Side-chain swaps in a minibinder against the proteinase inhibitor SMPI

The surface covered by this binder was a patch of strands and loops on SMPI, an I36 proteinase inhibitor from Streptomycetaceae. It included exposed aromatic side chains, an acidic loop and the end of the target's chain.

Target sequence: MRRRIVCALALTTSLLSAMASPGAFAGEATAASCVPGQVCFWAAPGFTGTPAATFELATTNANECVSLPDGVDALSFANRMDRYVTMYQSRECATEGDFSTYPGQGVFVPKVPYVVRAFQIWEKP

Starting binder, 89 residues: SRERKERLLEAELEAMAEVMKNLSPRLRRQKGAMIERAEKLAEKNIEKAIKLMKDAAMMLSEEEKERFKEALRQSPYYEELKDEFEFLQ

In silico complex, binder last:
């Protein structure tokens, strides 16, 4: 019964594939939810679902370590701020973990090279 | 190869110190703090220290990047190391 109902719902769900997660449409629309002036983090690759954390340029101090919320491990991110950002594996921005610096102006990383747990934005030159 | 990395880091640190002479006080403090972090890190992981200084240079304004590149050209090791600085194009 359940498997037959699931199969029927799966056929119906294919008509509602906008609700089924990783389609080109869903991934791109989710990344587009990160608007200019934000840096956005997802707990899954490919910008899947709602961002697990979002930060605004106006309320983010430059040159300071910003930890993602407890339990948030990011596997994709988008930087829509006009700032360089350093993405850290360490929740404390420690260089014992991995880190990489990305330019601003719409960098979209659908699969991080390491789990991201913190970031730091930099002042404009 | 450790010696080459040490020369690279030294060239980066000296070039950044030269650029810092003309930075605003706030940016000078920022780059100075990055230099201190890189120097401490070099004992444990020179590759990360080099990366930190490359990041610091990448974030300079275009005018400051030109001064940084000019300071690198004054290094006695520049010919050996110049391919390491193509990221500043």
């Amino acid at each position: 019964m359940r498997r037959r109902i699931v199969c029927a719902l799966a056929l119906t769900t294919s008509l509602l594939s906008a609700m089924a997660s990783p389609g080109a449409f869903a991934g791109e629309a989710t990344a587009a939810s990160c608007v200019p002036g934000q840096v956005c983090f997802w707990a899954a690759p490919g910008f899947t679902g709602t961002p697990a954390a979002t930060f605004e340029l106006a309320t983010t101090n430059a040159n300071e370590c910003v930890s993602l919320p407890d339990g948030v491990d990011a596997l994709s991110f988008a930087n829509r701020m006009d700032r360089y950002v350093t993405m850290y594996q360490s929740r404390e921005c420690a260089t014992e973990g991995d880190f990489s610096t990305y330019p601003g102006q719409g960098v979209f990383v659908p699969k991080v090279p390491y789990v991201v747990r913190a970031f730091q934005i930099w002042e404009k030159p | 190869s450790r010696e080459r990395k040490e020369r690279l880091l030294e060239a980066e640190l000296e070039a950044m110190a030269e650029v810092m002479k003309n930075l605003s006080p706030r940016l000078r403090r920022q780059k100075g703090a990055m230099i201190e972090r890189a120097e401490k890190l070099a004992e444990k992981n020179i590759e990360k220290a080099i990366k930190l200084m490359k990041d610091a240079a990448m974030m300079l304004s275009e005018e400051e990047k030109e001064r940084f590149k000019e300071a690198l050209r004054q290094s006695p090791y520049y010919e050996e190391l110049k391919d390491e600085f193509e990221f500043l194009q």

All structures and effects on binding here were computed, so they are plausible guesses rather than measurements.

The binder initially made contact mainly through its second and third helices. A script chose the swaps, and each variant was built from and compared with the best design so far, called the reference.

Relative to the reference, N45Y greatly weakened the predicted association. Binder Asn45 sat in a loop without lasting target contact, and with tyrosine there the binder could not be placed reliably. The contacts did not explain the loss.

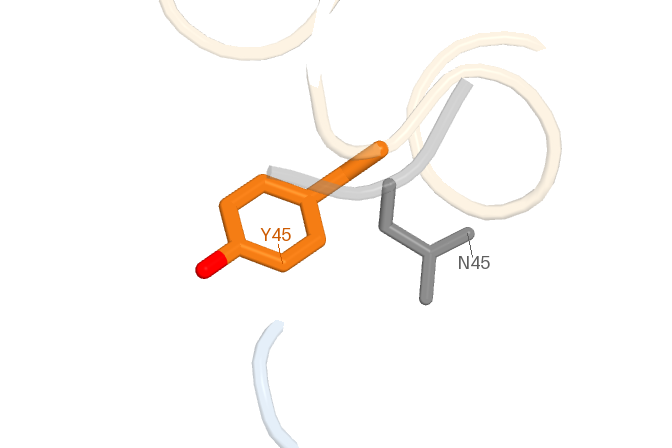
N45Y laid onto the earlier design's pose, with the old side chain gray and the new one orange; target residues, otherwise blue, are too distant to appear. Here and below, any dashes link polar atoms that lie close in one sampled model; the text goes by what most predictions agree on, which may be fewer bonds.

Adding M59V left the expected binding about the same. In the third helix, binder Met59 rested against target Tyr84 and Trp122, and valine reached both rings too. A smaller hydrophobic group apparently sufficed, but the reference kept methionine.

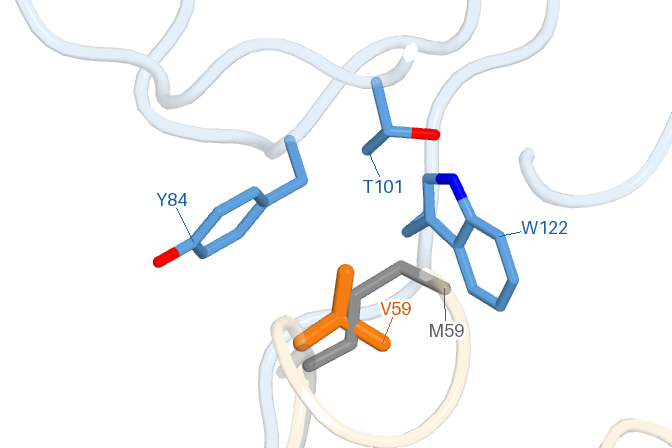
M59V beside target Tyr84, Thr101 and Trp122.

The calculations indicated that R26Q with M34Y strongly disfavored complex formation. In the second helix, binder Arg26 had formed a salt bridge with target Glu123, while binder Met34 lay against target Trp122. No dependable complex emerged. The lost charge or a rigid ring crowding the tryptophan could have been responsible.

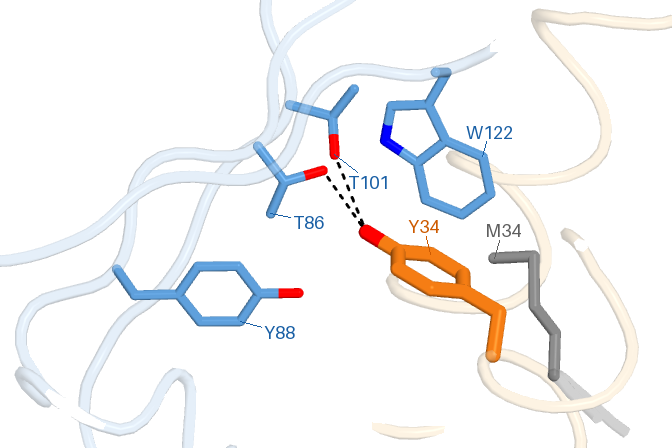
M34Y among target Thr86, Tyr88, Thr101 and Trp122.

The predicted consequence of Q30R with M59G was much weaker binding. Binder Gln30, in the second helix, had hydrogen-bonded to target Asn63 and touched Trp122, but the variant had no clear docking position. Glycine removed the side chain facing target Tyr84 and Trp122 and tends to loosen helices, though the longer, charged arginine may also have hurt.

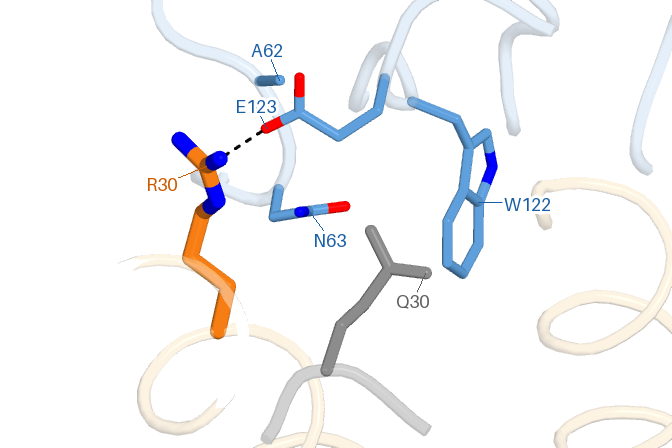
Q30R near target Ala62, Asn63, Trp122 and Glu123.

R26K with M59I amounted to a neutral change in modelled binding and was not kept. Binder Lys26 preserved the salt bridge to target Glu123, and binder Ile59 still met target Tyr84 and Trp122. Each swap conserved its position's chemistry, which probably explained the tolerance.

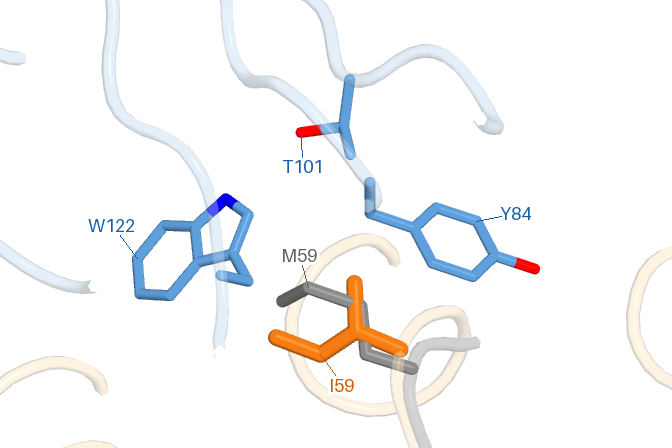
M59I beside target Tyr84, Thr101 and Trp122.

Benchmarked against the reference, the E39K and L81F variant ranked higher for predicted binding. Neither position, in the second and fifth helices respectively, steadily touched the target before or after, and binder Lys48 lost its hydrogen bond to the target's Thr95 backbone. The contacts therefore offered no explanation, although a less negative charge or altered internal packing might have helped. Both swaps entered the reference.

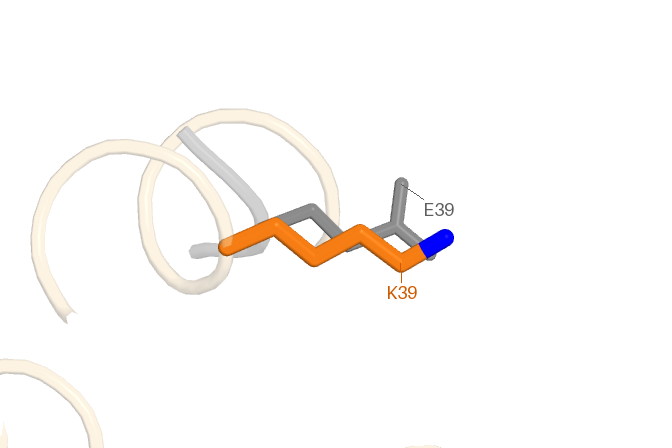
E39K, with no target residue near enough to draw.

Relative to this new reference, K51F with S61V sharply weakened the computed association. Binder Lys51, in the third helix, had lain along target Phe99 and hydrogen-bonded to its backbone and to Ser100. Binder loop residue Ser61 had touched target Pro125. The variant's placement was uncertain. Phenylalanine's side chain cannot donate hydrogen bonds, a possible cause, but this pair did not separate the swaps.

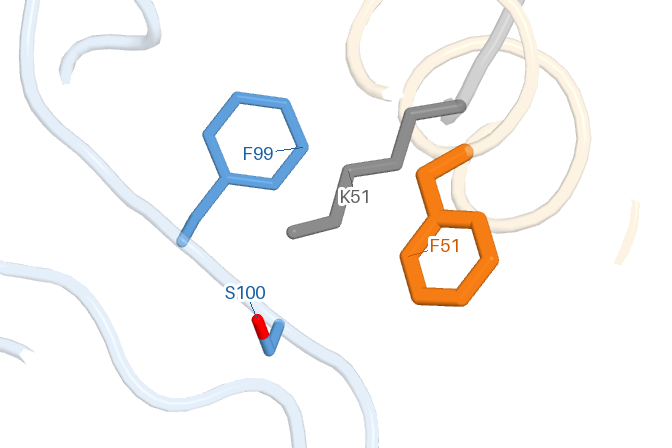
K51F beside target Phe99 and Ser100.

Adding K48E and S61N was expected to make binding much weaker. From the third helix, binder Lys48 had hydrogen-bonded to the backbone of target Glu96 and Gly97 and leaned on Phe99. No trustworthy arrangement remained. The acidic loop plausibly repelled glutamate, although the change beside target Pro125 could have contributed.

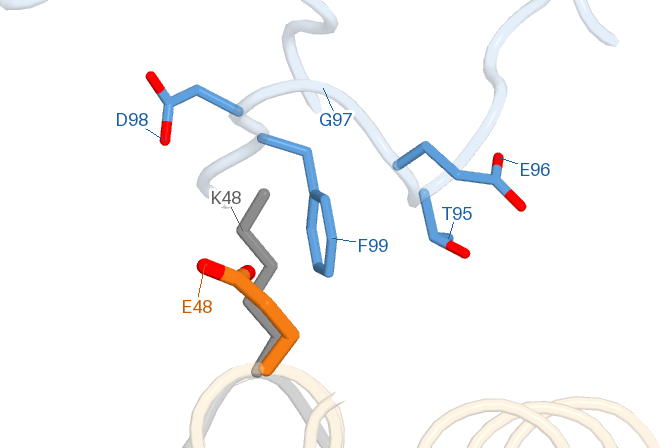
K48E facing target Thr95, Glu96, Gly97, Asp98 and Phe99.

By calculation, Q30H with L41E strongly disfavored the complex. Binder His30 kept the hydrogen bond to target Asn63 and touched Trp122 and Glu123. In the second helix, binder Glu41 hydrogen-bonded to target Thr95, which leucine had only grazed, and binder Arg37 gained a bond to target Tyr88. These added contacts did not account for the decline; placing a carboxylate near the acidic loop may have outweighed them.

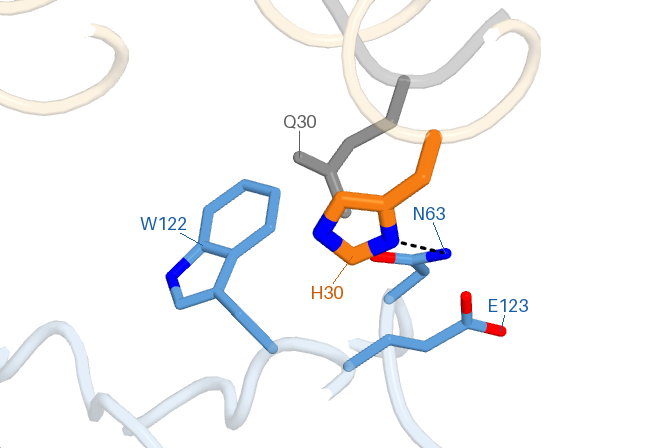
Q30H near target Asn63, Trp122 and Glu123.

The modelled consequence of F68L was weaker binding. Neither side chain at this fourth-helix position made steady target contact, and binder Lys48 even regained its bond to the target's Thr95 backbone. Any explanation would be indirect, perhaps poorer packing within the binder.

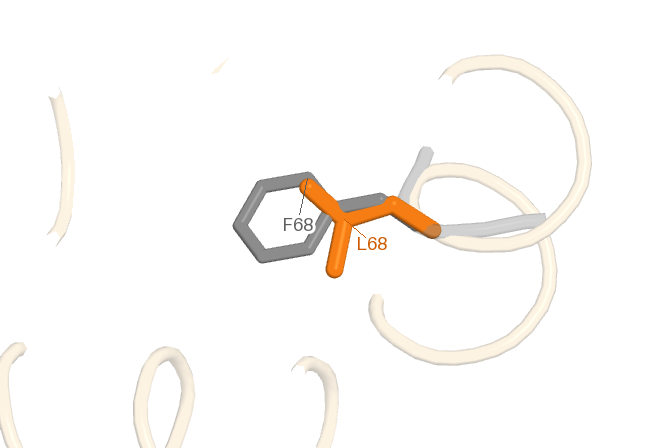
F68L, with no target residue within drawing range.

K51F alone came out as a large setback for predicted binding. The lysine's hydrogen bonds to target Phe99 and Ser100 were no longer possible, and the binder found no reliable position. This swap was thus damaging even without S61V.

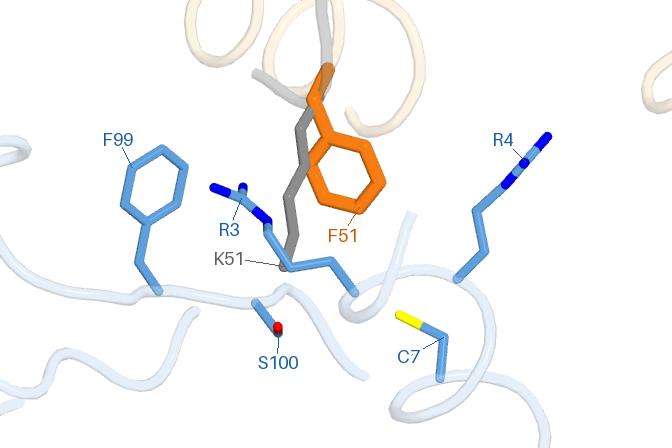
K51F with target Phe99 and Ser100, along with Arg3, Arg4 and Cys7.

Against the reference, the L27A and L52F variant ranked lower for computed binding. Shortening binder Leu27, in the second helix, removed its contact with target Pro125. In the third helix, binder Phe52 met target Phe99 as leucine had. A new salt bridge from binder Lys44 to target Glu96 apparently could not offset the lost contact, the added bulk, or both.

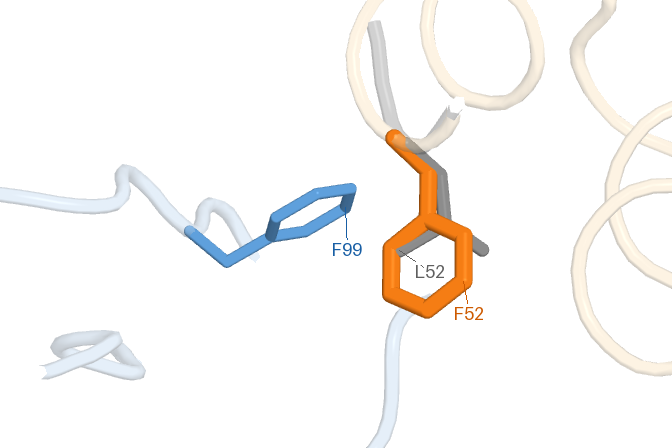
L52F beside target Phe99.

Relative to the reference, K51Q with D55S greatly weakened the predicted association. Binder Asp55, a helical turn from Lys51, had hydrogen-bonded to target Thr101, so both swaps altered side chains facing the same strand. The complex could not be modelled with confidence. Shorter, uncharged polar groups seemed insufficient, at least in combination.

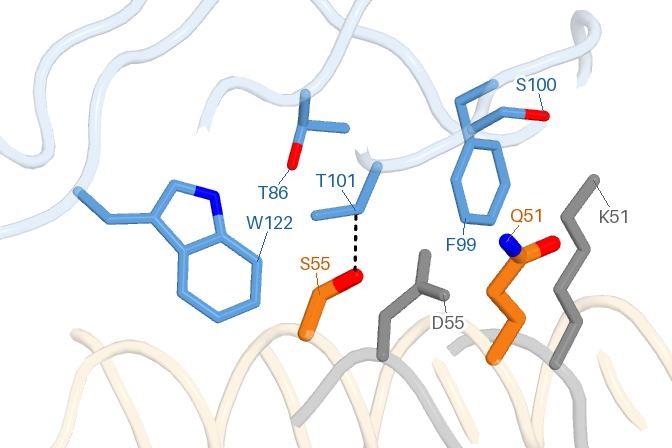
D55S and K51Q with target Thr86, Phe99, Ser100, Thr101 and Trp122.

Adding K51W made the expected binding far weaker. The lysine's contacts with target Phe99 and Ser100 gave way to an uncertain placement. As with phenylalanine, a bulky ring seemed a poor substitute for a flexible chain with a charged tip.

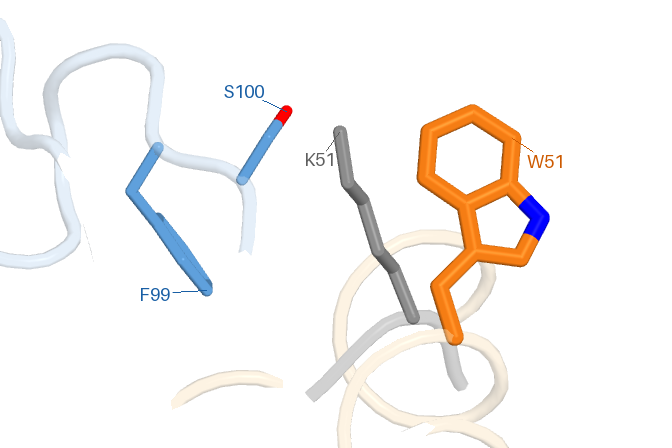
K51W beside target Phe99 and Ser100.

The calculations indicated that D55H with S61G disfavored complex formation. Binder His55 retained a hydrogen bond to target Thr101 and spread onto Phe99 and Ser100, while binder Gly61 only brushed target Pro125. Binder Lys44 also gained a salt bridge to target Glu96. The cost could have come from histidine's bulk, the lost charge or a looser loop.

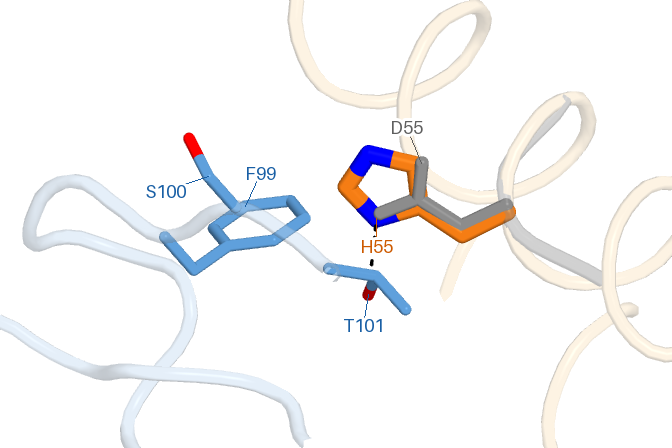
D55H against target Phe99, Ser100 and Thr101.

The computed consequence of M59F was much weaker binding. Binder Met59 had nestled among target Tyr84, Thr101 and Trp122, whereas phenylalanine gave no convincing complex. Since valine and isoleucine had been tolerated earlier, the ring was probably too large or rigid for this site.

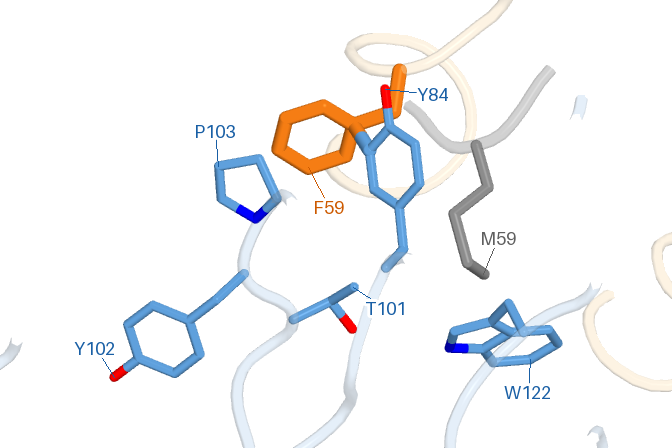
M59F among target Tyr84, Thr101, Tyr102, Pro103 and Trp122.

N45Y, made on the current reference, was a large improvement in predicted binding and was kept. Where the binder's loop asparagine had lacked a steady partner, tyrosine lay against target Glu96. Binder Leu41 also reached that glutamate, binder Arg37 hydrogen-bonded to target Thr95, and binder Lys48 formed a salt bridge with target Asp98, suggesting a closer fit around the acidic loop. The same swap had badly hurt the starting design, so its effect appeared to depend on E39K, L81F or both.

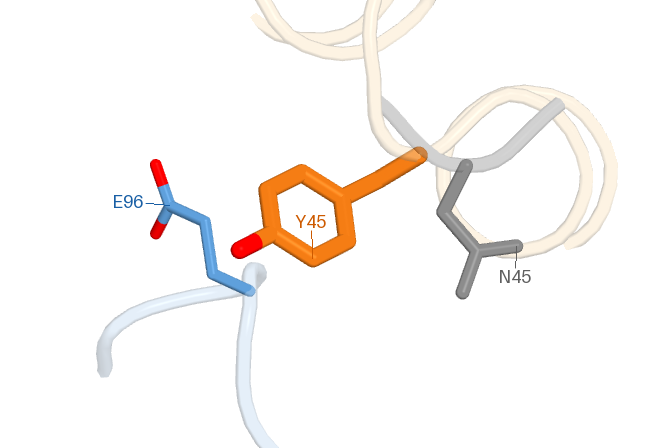
N45Y beside target Glu96.

Benchmarked against that reference, the Q30M and K31Y variant ranked higher for modelled binding. Binder Met30 gave up glutamine's hydrogen bond to target Asn63 but lay across Asn63, Trp122 and Glu123. Neighbouring binder position 31 had no lasting target contact as either residue. Methionine's flexible, nonpolar chain may have suited the tryptophan, though neither swap was tested alone. Both were carried forward.

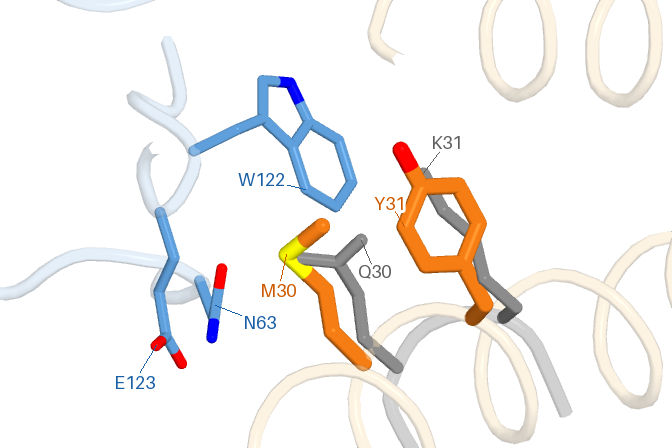
Q30M and K31Y with target Asn63, Trp122 and Glu123.

Relative to the updated reference, M30V with M58N greatly weakened the predicted association. Binder Met58, in the third helix, had covered target Tyr84 and Thr101, with a backbone hydrogen bond to the tyrosine. The variant could not be docked reliably. Valine may have fallen short of target Asn63, Trp122 and Glu123, or asparagine may have been too small and polar to replace methionine.

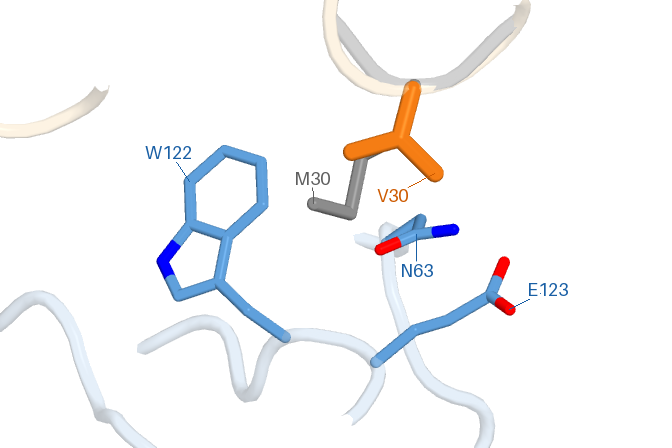
M30V laid onto the earlier design's pose, near target Asn63, Trp122 and Glu123.

The best design overall carried Q30M, K31Y, E39K, N45Y and L81F. Its predicted binding was far better than the starting design's, and its interface was modelled with confidence.

Final sequence: SRERKERLLEAELEAMAEVMKNLSPRLRRMYGAMIERAKKLAEKYIEKAIKLMKDAAMMLSEEEKERFKEALRQSPYYEEFKDEFEFLQ

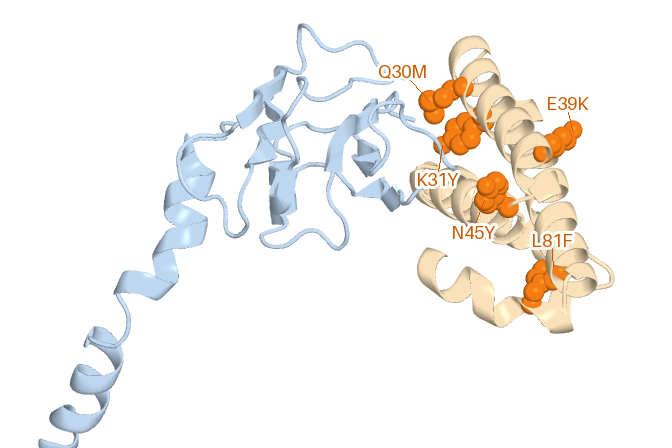
The final complex, with the target pale blue, the binder pale orange and side chains that differ from the start as orange spheres.

Around target Tyr84 and Trp122, the predictions favored nonaromatic hydrophobic side chains, with methionines at binder positions 30, 34, 58 and 59. Position 59 also tolerated valine or isoleucine. At the acidic loop they favored binder Arg37, Leu41 and Lys48, plus Tyr45 once E39K and L81F were present. Along the target's Phe99 to Thr101 strand they favored binder Lys51, Leu52 and Asp55, although Lys51 retained only its packing against Phe99 in the final model. A positive charge at binder position 26 paired with target Glu123, while binder Leu27 and Ser61 covered target Pro125.

The clearest things to avoid, by these predictions, were aromatic rings at binder positions 51 and 59 and leucine in place of Phe68. Paired swaps argued more tentatively against new negative charges facing the acidic loop and against stripping hydrophobic contact from binder positions 27, 30, 58 and 59.